# Editing a minibinder against NADH-quinone oxidoreductase subunit E

The target was NADH-quinone oxidoreductase subunit E from Bacteroidota.

Target sequence: MNDQEKRSELLNYLHEMQNSHPQQYLTEEVLNSAAQKYGLTKAEIYGVASYYSMFSLKPRGKYIIRICQSPVCQMMGSQSLTEFLENKLRLVAGETTSDGIFTLEHTECLGRCGKAPSMMVNKDVFTELTQEKLESLIEKLKTEAK

Starting binder: SNIDIVEILEKEIFKDLFGYYNVFLRIKYRSKFDRIRKGIMNIPIKEDKKGELYIKEILFKPQ

Co-folded model of the target and the binder:
Amino acid sequence: MNDQEKRSELLNYLHEMQNSHPQQYLTEEVLNSAAQKYGLTKAEIYGVASYYSMFSLKPRGKYIIRICQSPVCQMMGSQSLTEFLENKLRLVAGETTSDGIFTLEHTECLGRCGKAPSMMVNKDVFTELTQEKLESLIEKLKTEAK
Amino acid sequence: SNIDIVEILEKEIFKDLFGYYNVFLRIKYRSKFDRIRKGIMNIPIKEDKKGELYIKEILFKPQ
């Protein structure tokens, strides 16, 4: 097995393990098992996991909010909405609220450039966002999580 | 952009799967809202056409 094939298999394995986990992240156990399986040091496996944006090293919440960071969304004000969410939830991107309800992440283009700014909550896409729409959505999701 | 590092817990230099030399750090850092968190930092080492080493990017993930 050459290095390219080994790398591809490692990425597939990590992706499968993350997606099968109830909290959608790579546990230390999974990382250690992958390192052993592919003959890598701990530092090397953490290097792989940190290089790819799709991997999370900590548990994620019930609602994973992914804010589009494409140039169009940034021009349409996604940074101000990101700051609003960070302050409202008392989080930075990459973190989960202590109650386990929300995770905030950045994401690449969602294919909704004509309706910017946009974001996802889990699989659902929301477009033409304003602070008011976003505040209403967050309160609705908090209520539904109870 | 700038991470407020409080402590370096681990440090290692290695060659990663992509052929880059990399500085691996496990850190404690001060997050927004004055929280102390753990994270992983990877610093790929690049080489220009003159053979001089430089850092183009710093990769970071909360843990």

Every structure and change in binding described here was predicted by computation, and none was measured.

Step 1. K32E/F33M/K61A changed the starting design, our first incumbent. Binder K32 formed a salt bridge with target E86, F33 lay against target E86, R90 and L91, and K61 hydrogen-bonded to the backbone of target Y52 and F55. Under these edits, predicted affinity moved downward, and the binder could not be placed reliably. Glutamate would probably repel E86, and alanine cannot make lysine's side-chain hydrogen bonds.

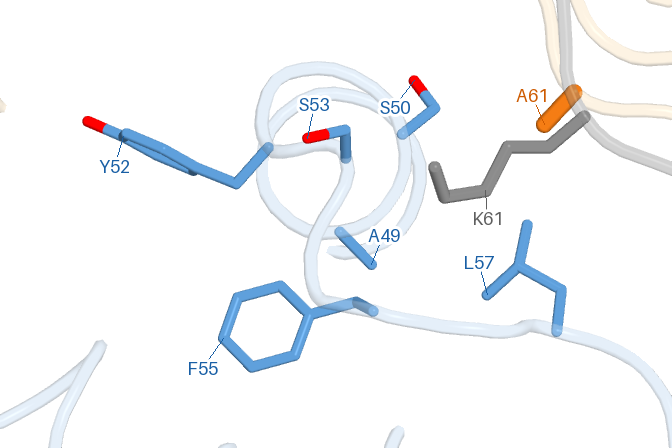
K61A near target A49, S50, Y52, F55 and L57, with the old side chain gray, the new one orange and target residues blue. Dashes in these pictures mark polar contacts in a single prediction; the text follows the consensus of the predictions, so the two can differ.

Step 2. In R26F/P44V, binder R26 had sat near the similarly charged target K42, while P44 had no consistent partner. With this pair, engagement with the target was predicted to be impaired. The binding position became uncertain, so there were no contacts to explain why removing an apparent repulsion did not help.

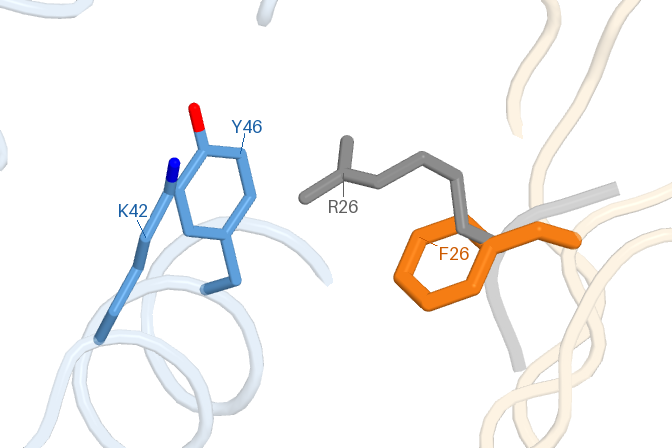
R26F beside target K42 and Y46.

Step 3. F14Y/N42H/L59F altered binder F14, which rested on target A43 and E44, N42, which grazed target G47 and S50, and L59, which met target Y51. Predicted affinity fell relative to the incumbent, and no dependable arrangement emerged. All the replacements were larger, so crowding is one possible cause.

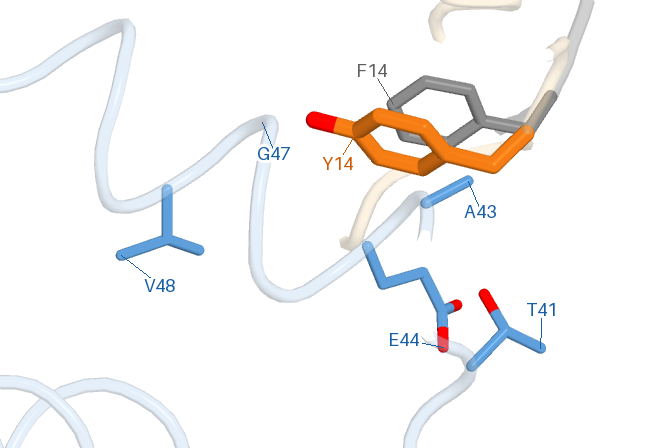
F14Y near target A43, E44, G47 and V48.

Step 4. F33V/N42Y/Q63V revisited binder F33 and N42 and replaced Q63, which hydrogen-bonded to target Y46 and touched L57. These edits likely made a looser binder, and its placement was unresolved. Valine has less reach than phenylalanine and lacks glutamine's hydrogen-bonding amide, though the bulk of tyrosine could also have mattered.

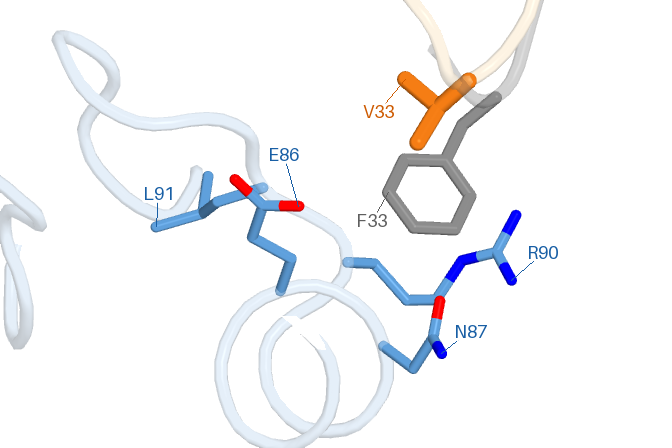
F33V near target E86, N87, R90 and L91, with the variant laid onto the earlier design's pose.

Step 5. F24L/L25F exchanged neighbors in the binder's second strand, where F24 touched target A43 and Y46 and L25 had no regular contact. The variant outperformed the incumbent in the prediction and replaced it. L24 kept Y46, while F25 found no partner. Elsewhere, binder D16 hydrogen-bonded to target Y51, L17 reached target D3 and K6, and R26 no longer sat close to target K42. A small reseating of the binder may explain the gain.

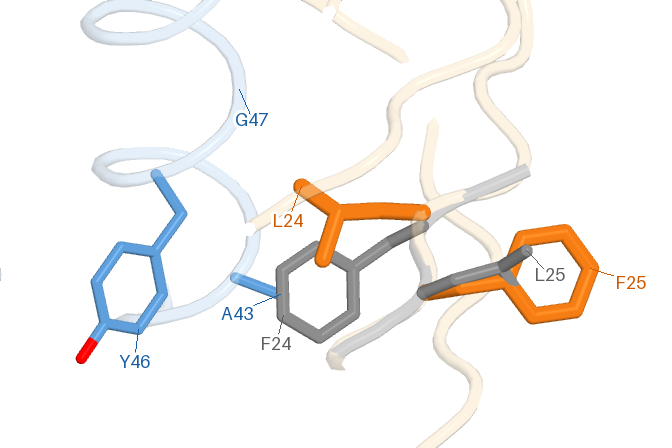
F24L/L25F near target A43, Y46 and G47.

Step 6. L17F/L59A enlarged binder L17, nestled among target D3, K6, R7 and L40, and shortened L59, which lay against target S50 and Y51. What we saw in the prediction was much looser binding, with no trustworthy placement. A rigid ring may have fitted poorly at 17, and alanine offered less surface at 59.

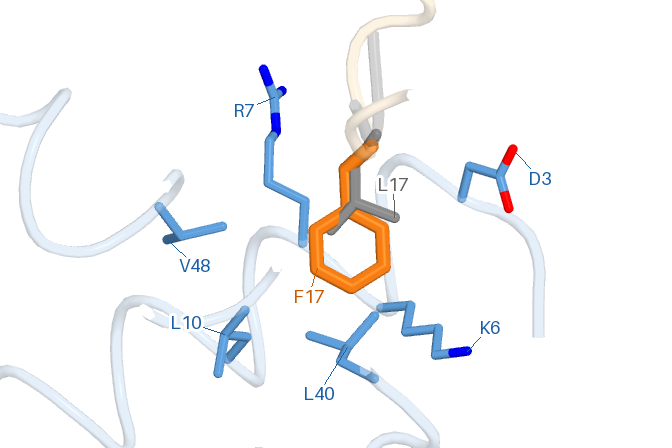
L17F among target D3, K6, R7 and L40.

Step 7. D4E/S31T/P44V changed binder D4, which had no stable contact, S31, which hydrogen-bonded to target E95, and P44, which now touched target Y51. Computed affinity moved upward, and this became the incumbent. T31 leaned on target V92, while E4 and V44 had no steady partners. Binder S1 also reached V92, and K56 replaced D16 as a hydrogen-bond partner of Y51. Threonine's methyl group plausibly suited V92, and both threonine and valine favor strands, but no edit can be credited alone.

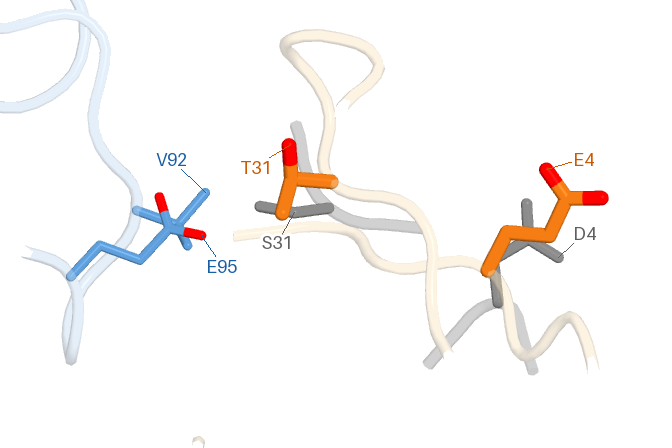
S31T and D4E, with target V92 and E95.

Step 8. R26L/K38P replaced binder R26, by now lying against target Y46 and hydrogen-bonding to it, and K38, which had no lasting contact. Engagement was predicted to be severely impaired. L26 lost Y46 and binder Q63 lost a hydrogen bond to target E28, although Y29 gained one to target E95. P38 found no partner, but proline lacks a backbone NH and may have disturbed the third strand.

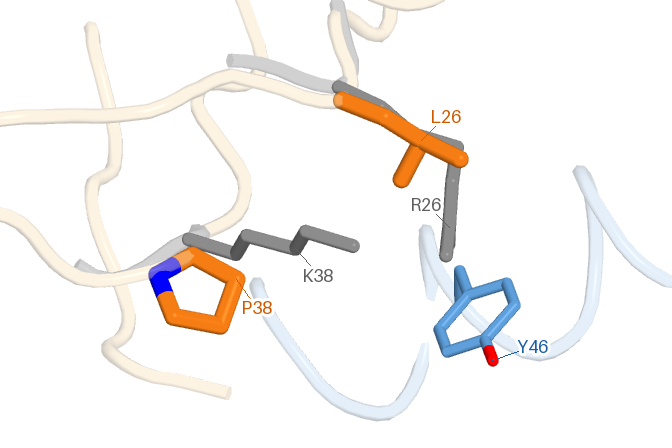
R26L and K38P, with target Y46.

Step 9. F18L/F33Y/M41L edited binder F18, against target R7, F33, against target E86, N87 and R90 through V92, and M41, which had no consistent partner. Predicted affinity stayed about level, and the incumbent remained. L18 still met R7, and L41 gained no contact. Y33 kept R90 and L91 and hydrogen-bonded to E86 and N87, but lost V92, perhaps an even trade.

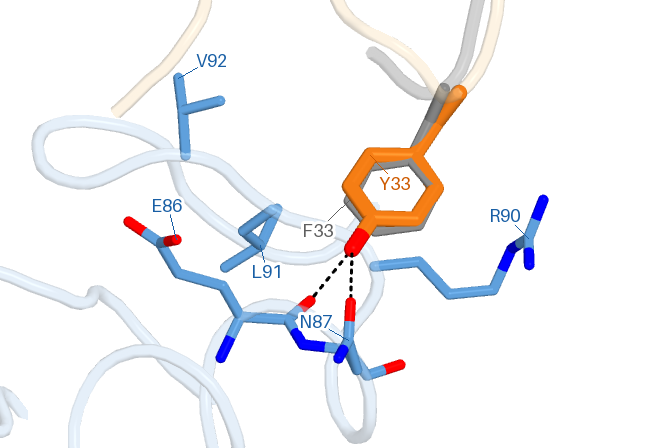
F33Y beside target E86, N87, R90, L91 and V92.

Step 10. T31N/R37K/I40K changed binder T31 on target V92, R37, salt-bridged to target E95 near K58, and I40 on target Y46. The set likely made a far looser binder, with no settled position on the target. Polar groups at 31 and 40 may have spoiled nonpolar contacts, and lysine might not have reproduced arginine's salt bridge.

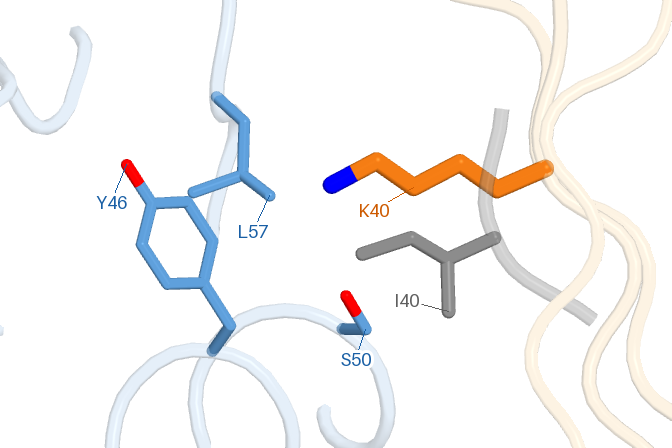
I40K near target Y46, S50 and L57.

Step 11. L17I/F33Y/E57G altered binder L17 and F33, seated as in steps 6 and 9, and E57, which only brushed target Y51. In the prediction it badly underperformed the incumbent. I17 kept target R7 and L40 and reached V48, but left D3 and K6. Y33 bonded much as before, and G57 lost Y51. Binder K32 lost its salt bridge to target E86, and K56 its bond to Y51. Since F33Y had appeared in a neutral set, suspicion fell on the branched isoleucine or on glycine loosening the fourth strand.

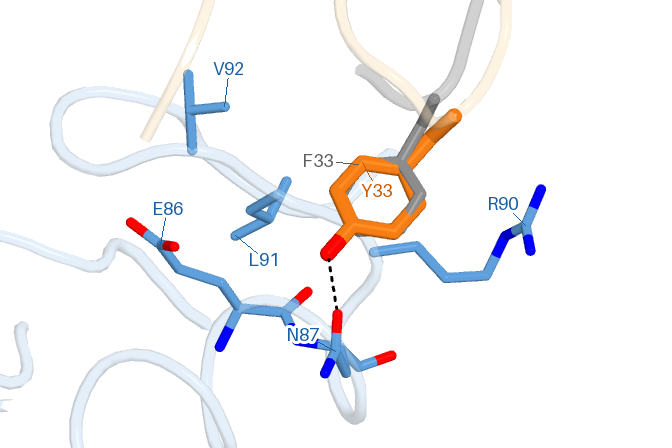
F33Y with target E86, N87, R90, L91 and V92.

Step 12. F18L/R26F/M41I changed binder F18 on target R7, R26 on target Y46, and M41, which still had no steady contact. The prediction showed much tighter binding, and all three edits were carried forward. L18 kept R7, F26 lay against Y46, and I41 had no partner. Binder L24 and N42 gained contacts with target G47, and E57 settled against target Y51. A ring at 26 may suit Y46, which leucine had failed to hold. Yet R26F was also in the weaker variant of step 2, so any benefit seems to depend on the surrounding sequence.

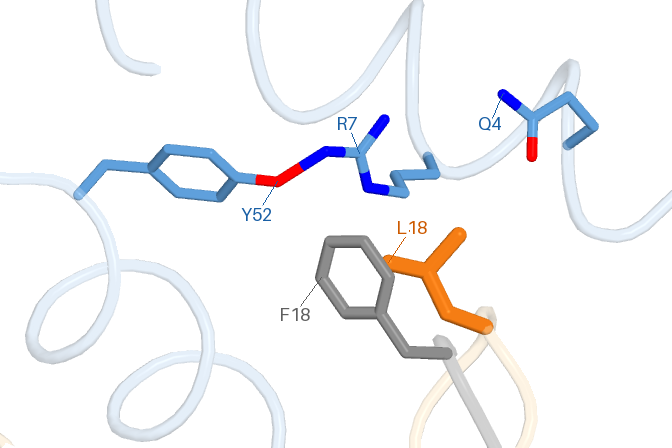
F18L near target Q4, R7 and Y52.

Step 13. F33L/V44E/L59A replaced binder F33, spanning target E86, R90, L91 and V92, along with V44 and L59, both now against target Y51. Predicted affinity moved sharply downward. L33 retained only L91 and V92. E44 hydrogen-bonded to Y51 and A59 still touched it, but binder K56 and E57 lost their hydrogen bonds there. Leucine apparently covered too little of its patch, and glutamate may have displaced Y51's existing partners.

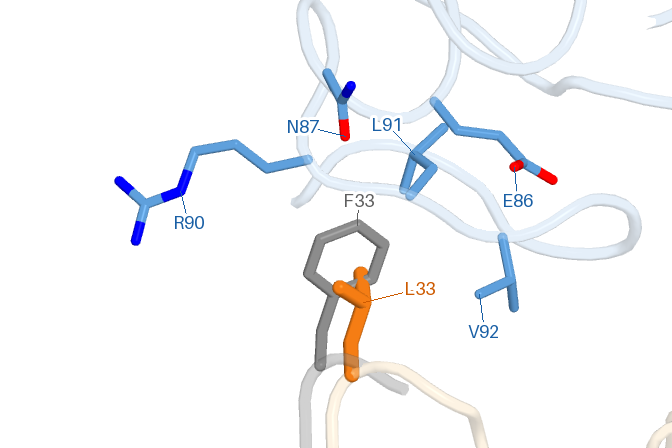
F33L near target E86, N87, R90, L91 and V92.

Step 14. R37Y/K56Y/P62Y put tyrosines in place of binder R37, salt-bridged to target E95, K56, hydrogen-bonded to target Y51, and P62, resting on target G94. Modelled engagement was greatly impaired. Y37 hydrogen-bonded to E95 and Y62 to the backbone of target A93, but Y56 hardly reached Y51, and binder Q63 lost its bond to target Y46. The new neutral contacts probably could not repay the lost salt bridge and hydrogen bonds.

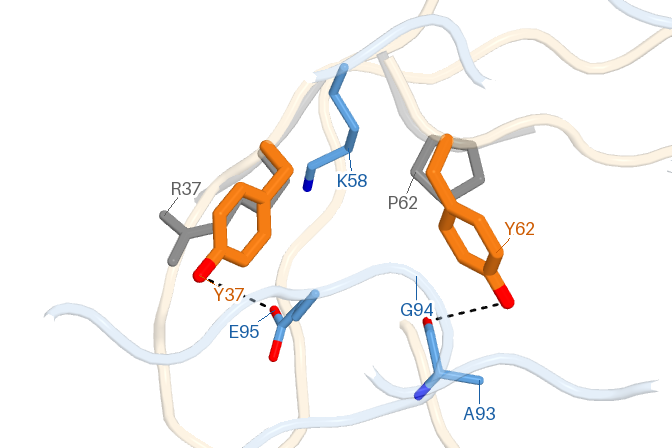
P62Y and R37Y near target K58, A93, G94 and E95.

Step 15. F26Y/K32E/K61A changed binder F26 on target Y46, K32, paired with target E86, and K61, bonded to the backbone of target Y52 and F55. Predicted affinity fell steeply, and the complex was poorly defined. The same lysine edits had appeared in step 1, suggesting that at least one of these lysines mattered. The effect of F26Y could not be separated.

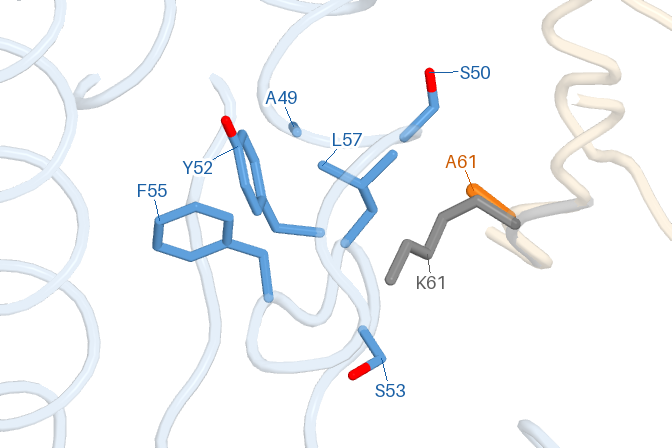
K61A near target S50, Y52, F55 and L57, with the variant laid onto the earlier design's pose.

Step 16. F33L/N42D/P62R replaced binder F33 in its usual patch, N42, now hydrogen-bonded to target S50 and the G47 backbone, and P62 on target G94. This likely made a much looser binder, which could not be positioned with confidence. Besides the lost ring, aspartate cannot donate hydrogen bonds as asparagine does, and arginine may have been too large beside G94.

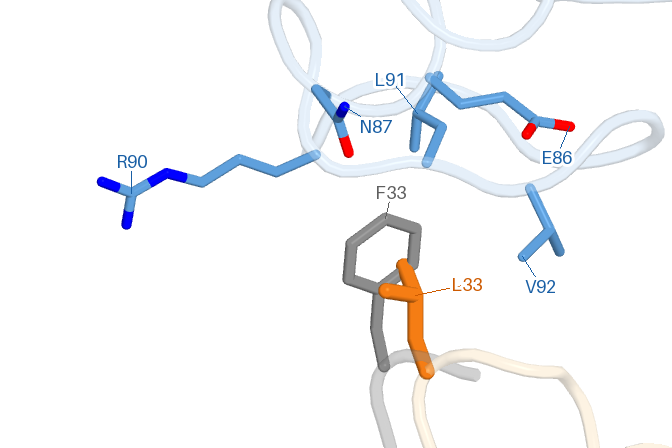
F33L with target E86, N87, R90, L91 and V92.

Step 17. F33L/L59E paired the same change to the binder's ring with replacement of L59, which leaned on target Y51. The variant was computed to underperform the incumbent by a wide margin, and its placement was unreliable. A charge in a nonpolar contact may have compounded the reduced coverage at 33.

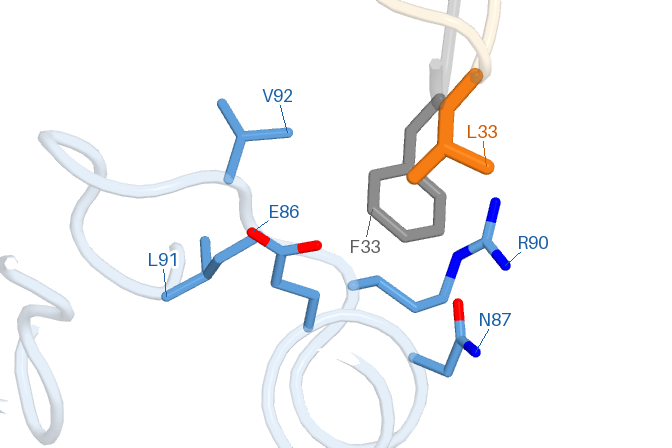
F33L near target E86, R90, L91 and V92, with the variant laid onto the earlier design's pose.

Step 18. L17Q/F33N put amides in place of binder L17, among target D3, K6, R7 and L40, and F33, across target E86, R90, L91 and V92. We saw far looser predicted binding and no clear docking position. Both sites probably relied on burying nonpolar surface, which amides do poorly.

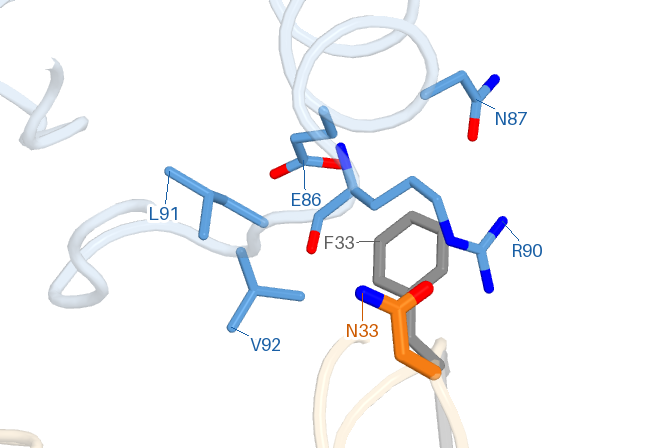
F33N near target E86, R90, L91 and V92, with the variant laid onto the earlier design's pose.

The best design overall came from step 12 and carried D4E/F18L/F24L/L25F/R26F/S31T/M41I/P44V. It was predicted to bind far better than the start, with a confidently modelled interface.

Final binder: SNIEIVEILEKEIFKDLLGYYNVLFFIKYRTKFDRIRKGIINIVIKEDKKGELYIKEILFKPQ

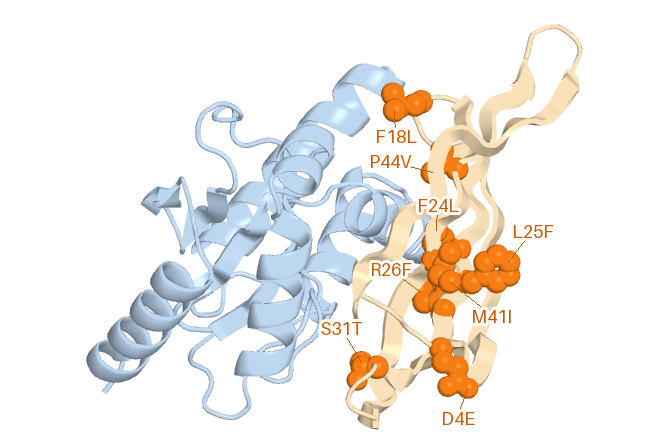
The final complex, with the target pale blue, the binder pale orange and side chains that differ from the start as orange spheres.

Because the edits always came in groups, what this target wants remains an inference. The predictions favored an aromatic ring at binder position 33, across target E86, R90, L91 and V92, and leucine at 17, between target L40 and the first helix. They also favored nonpolar side chains around the target's tyrosines: binder L24, F26 and I40 against Y46, and V44 and L59 against Y51. Binder F14 covered target A43 and E44, and T31 met target V92.

Among polar contacts, the predictions favored positive binder residues facing target acids, with K32 at E86 and R35 and R37 at E95. They also favored keeping the hydrogen bonds from binder N42 to target G47 and S50, K56 and E57 to Y51, K61 to the Y52 and F55 backbone, and Q63 to Y46.

The changes to avoid, by these predictions, were removing the ring at 33, replacing K32 and K61 together, placing charged or polar groups in the nonpolar contacts, and introducing proline or glycine into the binder's strands. Extra hydrogen bonds did not reliably help, especially when existing contacts were lost in exchange.